A glutamate on one helix of the target, a DUF3168 domain-containing protein, meets two loops of the starting antibody at once, taking a hydrogen bond from a serine and a salt bridge from an arginine.

Target sequence: MTNAVNAVLAALQQAVKADTALTAALGPQGLSDRTVRPQRFPALVVGTVEARDFSTGEAEGAEILLTLEAWSAVSRREAEGLVAEVRRLADSLPEGLDGFRLVNFRHRRTTSRREVKTGLFVAEAGFRAVVE

Starting antibody Fv: VH: QVQLVQSGAEVKKPGSSVKVSCKASGYTFSDSILEWVRQAPGQGLEWMGIIVVSIGRIDYNQRFKGRVTITADESTSTAYMELSSLRSEDTAVYYCARRSRRLRGGLDLWGQGTLVTVSS VL: DIVMTQTPLSLSVTPGQPASISCRSSQSVTDDDGNVYLHWYLQKPGQSPQLLIYEASKRFSGVPDRFSGSGSGTDFTLKISRVEAEDVGVYYCMQTIKRTSTFGQGTKLEIK

Predicted starting complex, target first:
């Protein structure tokens, strides 16, 4: 379960690093998997991650529900634009992960808001991954 | 044909502004990552700024201190660079160039250049 | 800003002879995973620059195999195994590891 989560996150991190639009906006570090609130903006960070057994009769598997958070000090549009780019690359993630096969990886929803305490903008994109 | 076509040469007086256009064709404009680069006579290349159209992110070279404004019009597939408070030192060829999405930002497509002459 | 320093600034080469151009950056243009953000351009007389080498060592489409690039971190080299008349122009290195791109000063290649 933990290894499946790490494999999916690593694939996302590599996809973000290879995406020139995201790296031009975020810098070469790209997607952060730290839960610590970002100090430099714009930022793309891993939010919540939930994993559970999703085995079929023929294969062991995991279901992973994860959130990516795009933060902007400038605008809602920038935060949502980062999410839109992440959704675009999610459709092209490799099926072969280190030790796992990515059966699907689908966007579930995006919500965005301005955070009252800080005035920062955040867009939260939820995804569902199924790995075997 | 994938190309970037820029507006024509301009002659400007000191203190005025110039707006150079860069029209993209042969690929999806919303996927554009466009840089502006200038070259003074006999000099090297100087980076001016960048726009990531899909995200709406714009960054500028601090050397220009707010004199540069980069915009894009998706309905016409055209990016613009406006340089204000022109000085004779701003006489240069101005290029738009595409930062490749797959080559770690290599500039794989260049406009033909726009000569801007600032003379008193 | 990352300063890019090219040497030499000018180079005269007999046709058929090799040429080598160095580019040094003030900070690493290689990330923690080994990805390289260093590119080479040729600007022929009267033309816009054109991409030659990307990611330090990969030839762009249509670039002859006499061009090669190498290096990592802060030190990079562009080599031409046999210089031809069409190779005349100014060569620039460029980094894209930061949001603010920077170019080297340029190296002018001439034929003796």
């Amino acid at each position: 379960m933990t290894n499946a989560v790490n494999a999916v996150l690593a694939a996302l991190q590599q996809a973000v690093k290879a995406d020139t639009a995201l790296t031009a906006a975020l810098g070469p570090q790209g997607l952060s998997d730290r839960t610590v609130r970002p100090q430099r903006f714009p930022a793309l960070v891993v939010g919540t991650v939930e994993a559970r057994d999703f085995s079929t009769g023929e294969a062991e598997g995991a279901e992973i529900l994860l959130t990516l958070e795009a933060w902007s000090a400038v605008s809602r549009r920038e935060a949502e634009g980062l999410v839109a780019e992440v959704r675009r690359l999610a459709d092209s993630l490799p099926e072969g992960l280190d030790g796992f096969r990515l059966v699907n990886f689908r966007h579930r929803r995006t919500t965005s808001r301005r955070e009252v305490k800080t005035g920062l903008f955040v867009a939260e994109a939820g995804f569902r991954a199924v790995v075997e | 044909q994938v190309q970037l076509v820029q507006s024509g040469a301009e002659v400007k007086k000191p203190g005025s502004s110039v707006k150079v256009s860069c029209k993209a064709s042969g690929y999806t404009f919303s996927d554009s990552i466009l840089e502006w680069v200038r070259q003074a006579p006999g000099q090297g290349l100087e980076w001016m700024g960048i726009i990531v159209v899909s995200i709406g992110r714009i960054d500028y070279n601090q050397r220009f201190k707010g004199r540069v404004t980069i915009t894009a019009d998706e309905s016409t597939s055209t990016a613009y660079m406006e340089l204000s408070s022109l000085r004779s030192e701003d006489t240069a060829v101005y290029y738009c160039a595409r930062r490749s999405r797959r080559l770690r930002g290599g500039l794989d497509l260049w406009g033909q250049g726009t000569l801007v002459t600032v003379s008193s | 800003d990352i300063v890019m320093t090219q040497t030499p600034l000018s180079l005269s080469v007999t046709p058929g002879q090799p040429a080598s151009i160095s580019c040094r950056s003030s900070q690493s243009v290689t990330d923690d995973d080994g990805n390289v953000y260093l590119h080479w351009y040729l600007q022929k007389p009267g033309q816009s620059p054109q991409l030659l080498i990307y990611e330090a060592s990969k030839r762009f489409s249509g670039v002859p195999d006499r061009f090669s690039g190498s290096g990592s971190g802060t030190d990079f080299t562009l080599k031409i195994s046999r210089v031809e008349a069409e190779d005349v122009g100014v060569y620039y290195c460029m980094q894209t590891i930061k949001r603010t791109s920077t170019f080297g000063q340029g190296t002018k290649l001439e034929i003796k």

However plausible they seem, all structures and binding effects here are computed, not measured. Antibody residues are marked heavy or light and numbered sequentially along each chain; unmarked residues, such as that glutamate, E85, are the target's. Each candidate is ranked by predicted binding against the template, the best design so far.

## Light V36T

Light V36, in CDR-L1, has no lasting contact with the target. Changing it to threonine leaves the rank about the same, and the template stays. The added hydroxyl finds no target partner, which probably explains the tie.

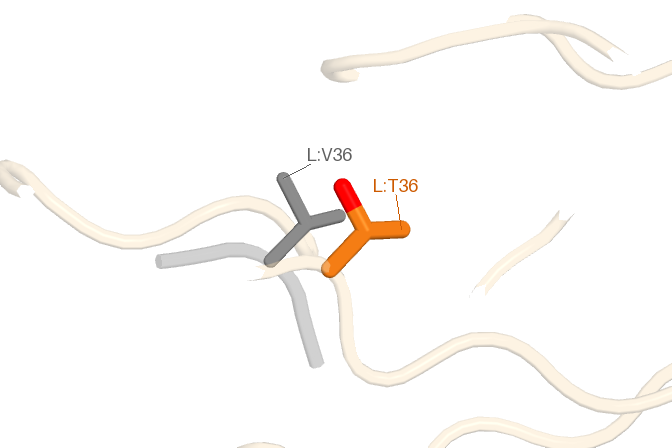
Light V36T, with the old side chain gray and the new one orange; target residues, blue elsewhere, are too distant to draw. Dashes in these pictures mark polar contacts in a single prediction; some don't hold up in repeat predictions, and the text doesn't count them.

## Light V29L

Light V29, also in CDR-L1 and clear of the target, becomes leucine. The candidate ranks about level and is set aside. The larger side chain still makes no steady contact.

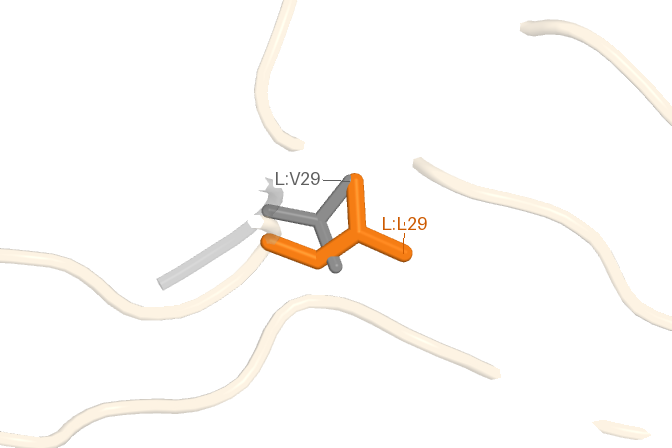
Light V29L, with no target residue near enough to show.

## Heavy T28N, light V29L and light K98G

Light V29L returns with heavy T28N in CDR-H1 and light K98G in CDR-L3, all at positions without steady target contacts. The candidate ranks higher and becomes the template. The new residues also stay off the target, but light R99 gains a hydrogen bond to the F41 backbone. A neighbouring glycine may help that arginine settle, though no single change can be credited.

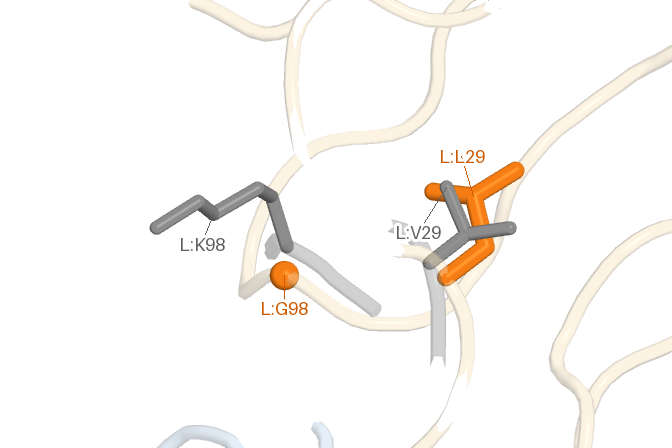
Light K98G and light V29L, with no target residue in range.

## Heavy S54F, heavy G56S and light D33E

In CDR-H2, heavy S54 hydrogen-bonds to E85 and heavy G56 grazes R77; in CDR-L1, light D33 hydrogen-bonds to Q14 and forms a salt bridge with K17. With phenylalanine, serine and glutamate in their respective places, the candidate ranks far lower. It cannot be placed reliably on the target. Losing the heavy S54 hydroxyl to a bulky ring is one possible cause.

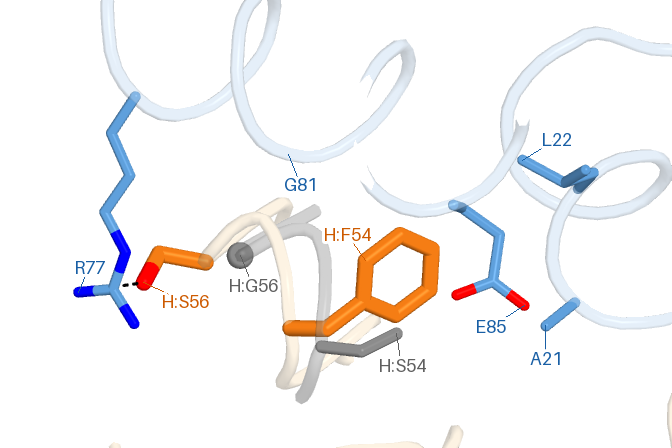
Heavy S54F and heavy G56S beside A21, L22, R77, G81 and E85.

## Light R99W

Tryptophan replaces light R99 of CDR-L3, which hydrogen-bonds to the backbone of A25 and F41 while lying near the like-charged R40. This ranks lower. The ring rests against L26 and G27, and heavy R101 gains a salt bridge with D19, but the backbone bonds disappear. They seem to be worth more than relief from the repulsion.

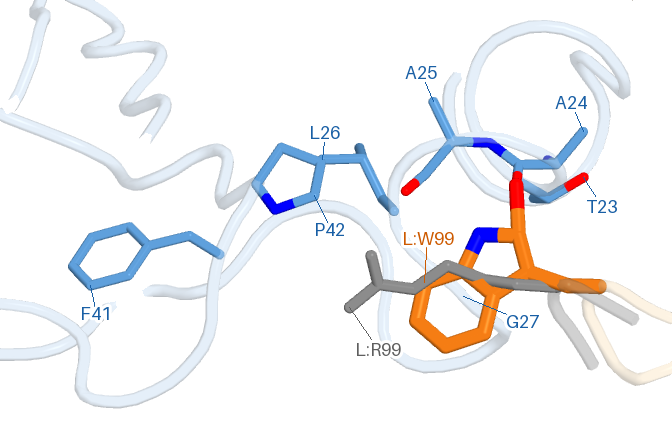
Light R99W with the stretch from T23 to G27, plus F41 and P42.

## Heavy I33L

Heavy I33 in CDR-H1, which lies against T20 and A21, becomes its isomer leucine. The result is a lower rank. Leucine touches the same residues and heavy R101 gains a salt bridge with D19, so the contacts do not explain the drop. Isoleucine's branching may simply fit better.

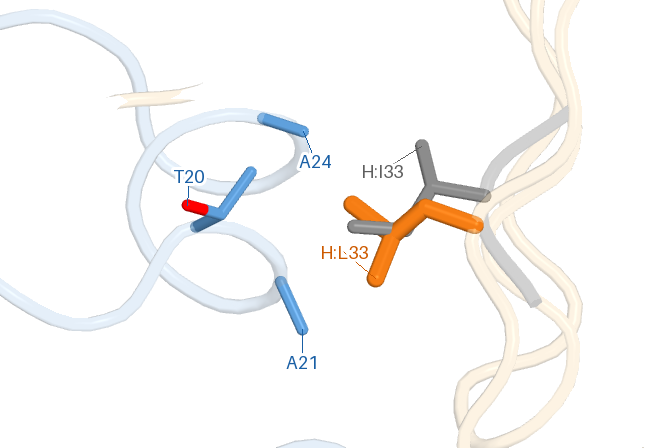
Heavy I33L against T20, A21 and A24.

## Heavy G56D

This change puts aspartate at heavy G56, which only brushes R77. The rank hardly moves, so glycine stays. The aspartate lies against R77 and forms a salt bridge with it, and heavy E74 pairs with R77 too, while heavy D31 loses its bridge to R88. The gains and the loss may cancel.

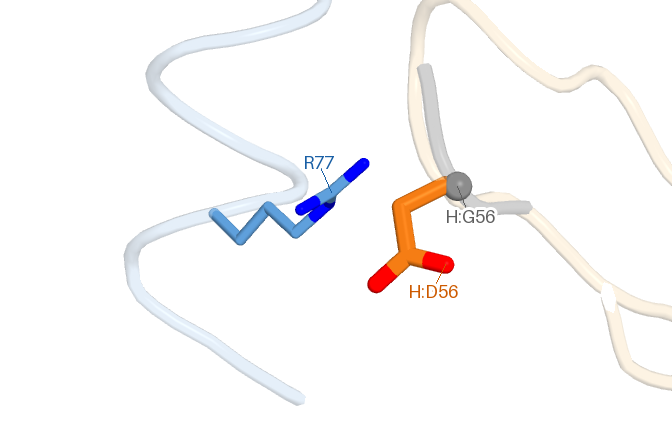
Heavy G56D next to R77.

## Heavy L103P

Proline replaces heavy L103, a CDR-H3 residue with no persistent target contact. The candidate ranks higher, and the change is carried forward. Proline makes no steady contact either, leaving the gain unexplained by contacts; its ring may restrain the loop in a useful shape.

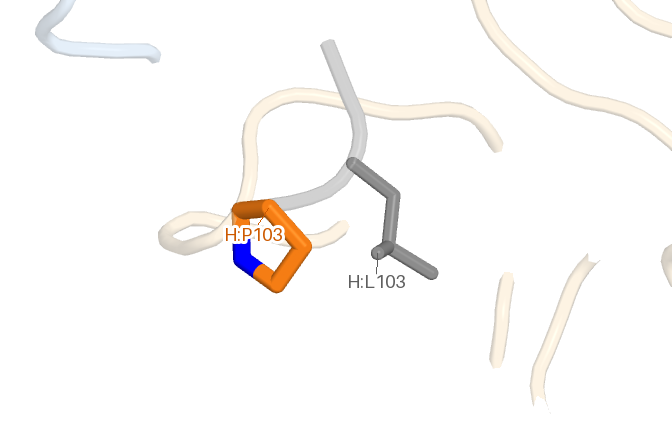
Heavy L103P, with no target residue close enough to appear.

## Heavy I55F

Heavy I55 of CDR-H2 nestles among the helical residues A21, E78, G81, L82 and E85. Phenylalanine here ranks lower than the template. The ring reaches A25 but gives up A21 and E85, and heavy S54 loses its hydrogen bond to E85, although heavy R57 now meets P42. The space beside the small G81 appears to suit a compact aliphatic group better than a ring.

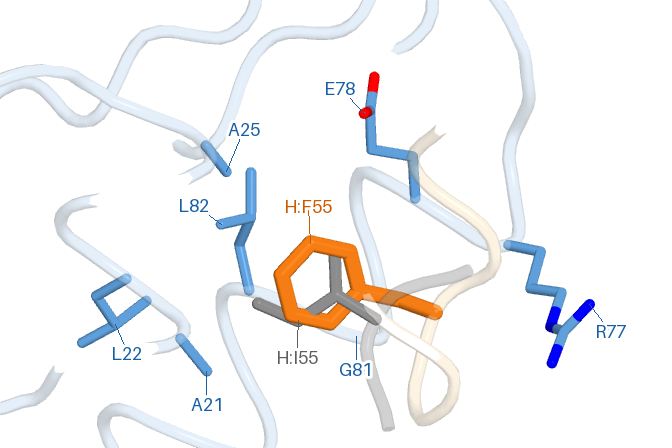
Heavy I55F among A21, L22, A25, R77, E78, G81 and L82.

## Heavy R104A

Heavy R104 in CDR-H3 donates a hydrogen bond to the K17 backbone. Trimmed to alanine, it gives a candidate that ranks lower. Alanine falls short of the target, heavy S100 loses its backbone hydrogen bond to T20, heavy I55 trades E78 for L22, and heavy R57 picks up P42. The arginine may help hold CDR-H3 in place.

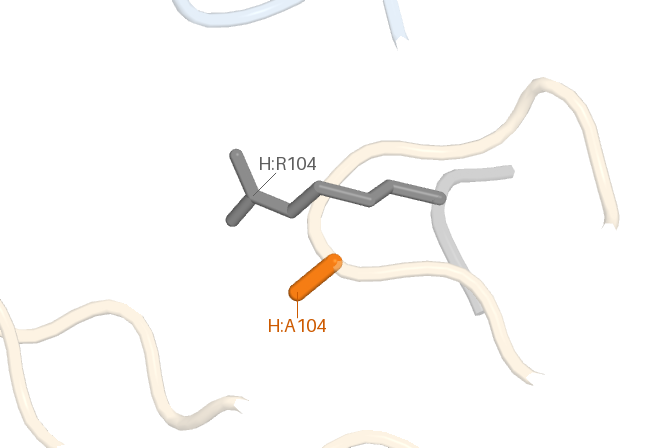
Heavy R104A, with the old binder laid onto the new pose and no target residue near enough to draw.

## Heavy V52W, heavy I55K and heavy R104L

Tryptophan replaces heavy V52, which touches A21 from CDR-H2; lysine replaces heavy I55 in its niche by G81 and L82; and leucine replaces heavy R104, the partner of the K17 backbone. Together they rank far lower, and no dependable arrangement of the complex emerges. Crowding at A21, a buried charge and a lost hydrogen bond could each contribute.

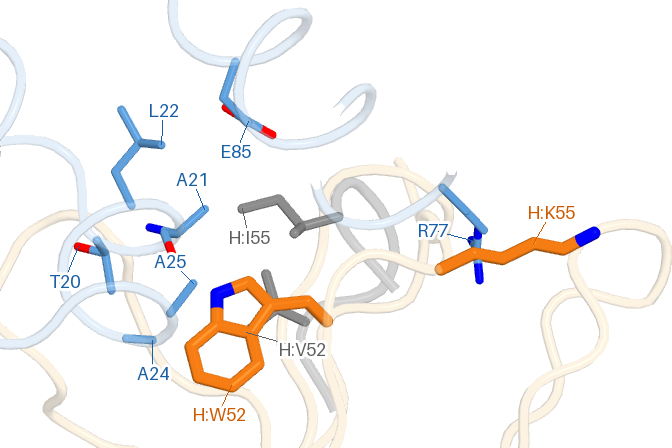
Heavy I55K and heavy V52W laid onto the earlier pose, near T20, A21, L22, A25 and E85.

## Heavy S54V, light Y37R and light R99K

Heavy S54, bonded to E85, becomes valine. Light Y37 of CDR-L1, grazing K17, becomes arginine, and light R99, which in this template only skims A24 to G27, F41 and P42, becomes lysine. The candidate ranks far lower, and its position on the target is uncertain. Valine lacks the hydroxyl, arginine may repel K17, and lysine offers fewer hydrogen-bond donors, but these effects cannot be separated.

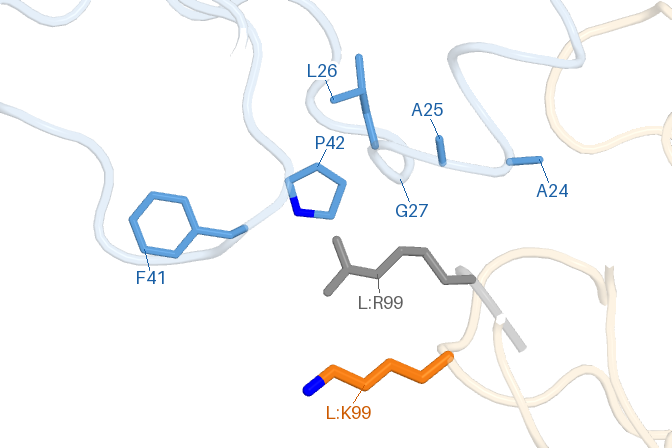
Light R99K laid onto the earlier pose, beside A24 to G27, F41 and P42.

## Heavy I55F, light D33E and light I97W

Heavy I55F, in the niche by G81, is now combined with glutamate at light D33, which pairs with K17, and tryptophan at light I97, which contacts P28 from CDR-L3. This combination ranks lower. Phenylalanine again exchanges A21 for A25, which heavy R57 ceases to touch. Light E33 meets K17 without a salt bridge, light D31 and light D32 form bridges instead, and tryptophan keeps P28. Heavy I55F ranks lower alone, so it may account for the result.

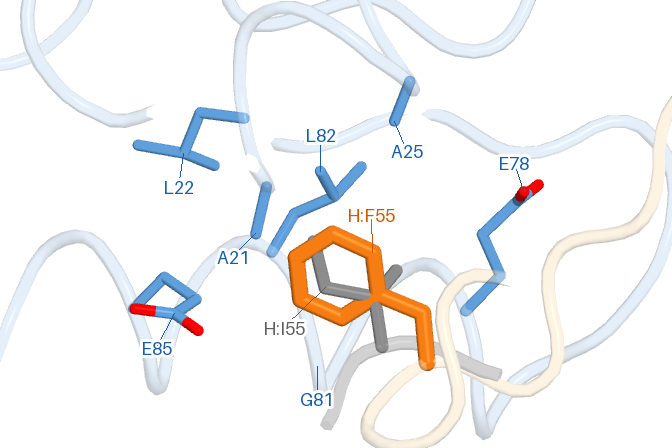
Heavy I55F with A21, L22, A25, E78, G81, L82 and E85.

## Heavy R57N

Asparagine replaces heavy R57 of CDR-H2, which leans on A25 and forms a salt bridge with E78. Ranking higher, this candidate becomes the template. Asparagine keeps A25 and hydrogen-bonds to E78. Heavy I55 shifts from E78 to L22 and light R99 settles against L26, while heavy S100 loses its bond to T20 and light D33 its packing against K17. The shorter, neutral side chain may permit a closer fit to the target's leucines.

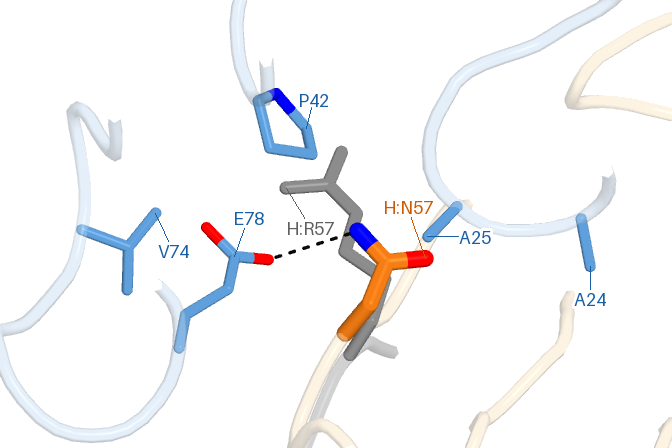
Heavy R57N near A24, A25, P42, V74 and E78.

## Heavy I55W, light I97Y and light R99Y

Heavy I55, now touching A21, L22, G81, L82 and E85, becomes tryptophan. Tyrosines replace light I97, at the edge of P28, and light R99, which hydrogen-bonds to the backbone of A25, L26, F41 and P42. The candidate ranks far lower, with no trustworthy model of its contacts. This agrees with the earlier single aromatic changes at heavy I55 and light R99, without isolating a cause.

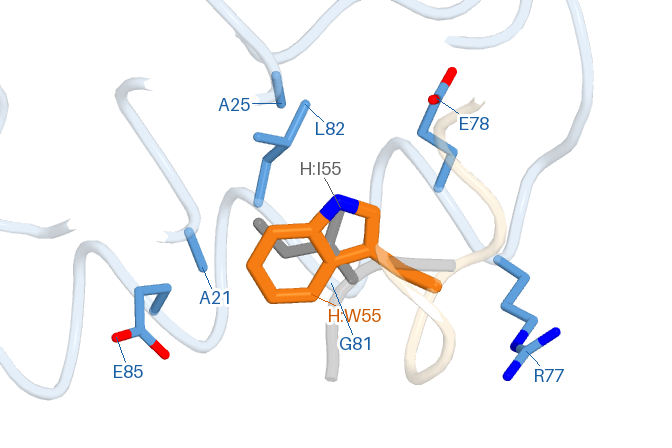
Heavy I55W with A21, A25, R77, E78, G81, L82 and E85.

## What the target favors

The best design is the heavy R57N candidate, which also carries heavy T28N, heavy L103P, light V29L and light K98G. It ranks far higher than the start in predicted binding, and its interface is modelled with confidence.

Final sequence: VH: QVQLVQSGAEVKKPGSSVKVSCKASGYNFSDSILEWVRQAPGQGLEWMGIIVVSIGNIDYNQRFKGRVTITADESTSTAYMELSSLRSEDTAVYYCARRSRRPRGGLDLWGQGTLVTVSS VL: DIVMTQTPLSLSVTPGQPASISCRSSQSLTDDDGNVYLHWYLQKPGQSPQLLIYEASKRFSGVPDRFSGSGSGTDFTLKISRVEAEDVGVYYCMQTIGRTSTFGQGTKLEIK

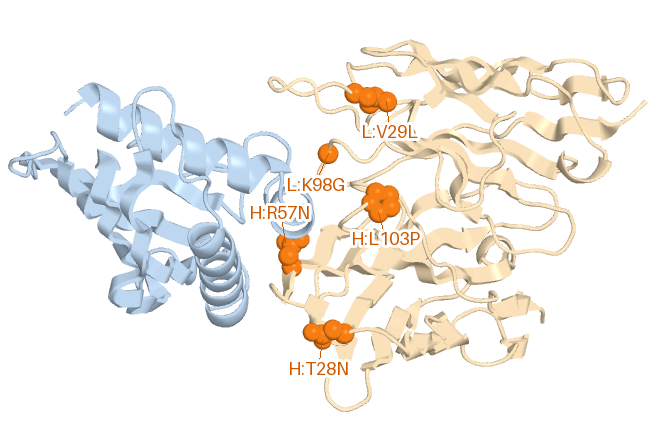
The final complex, with the target pale blue, the binder pale orange and the changed side chains as orange spheres.

The predictions favor compact, branched hydrophobic side chains at the centre: heavy I33 on T20 and A21, heavy V52 on A21, and heavy I55 among A21, L22, G81 and L82. Around them, they favor small polar groups, heavy S54 for E85 and heavy N57 for E78, and an arginine, light R99, for the exposed target backbone. Salt bridges join heavy R101 to E85, heavy E74 to R77 and light D33 to K17, although adding another through heavy G56D brings no clear gain. Loop changes away from the contacts, such as heavy L103P, can also help.

The predictions disfavor aromatic rings in place of heavy I55 or light R99, leucine in place of heavy I33, and trimming heavy R104 to alanine, even though that arginine has no steady contact in the final model.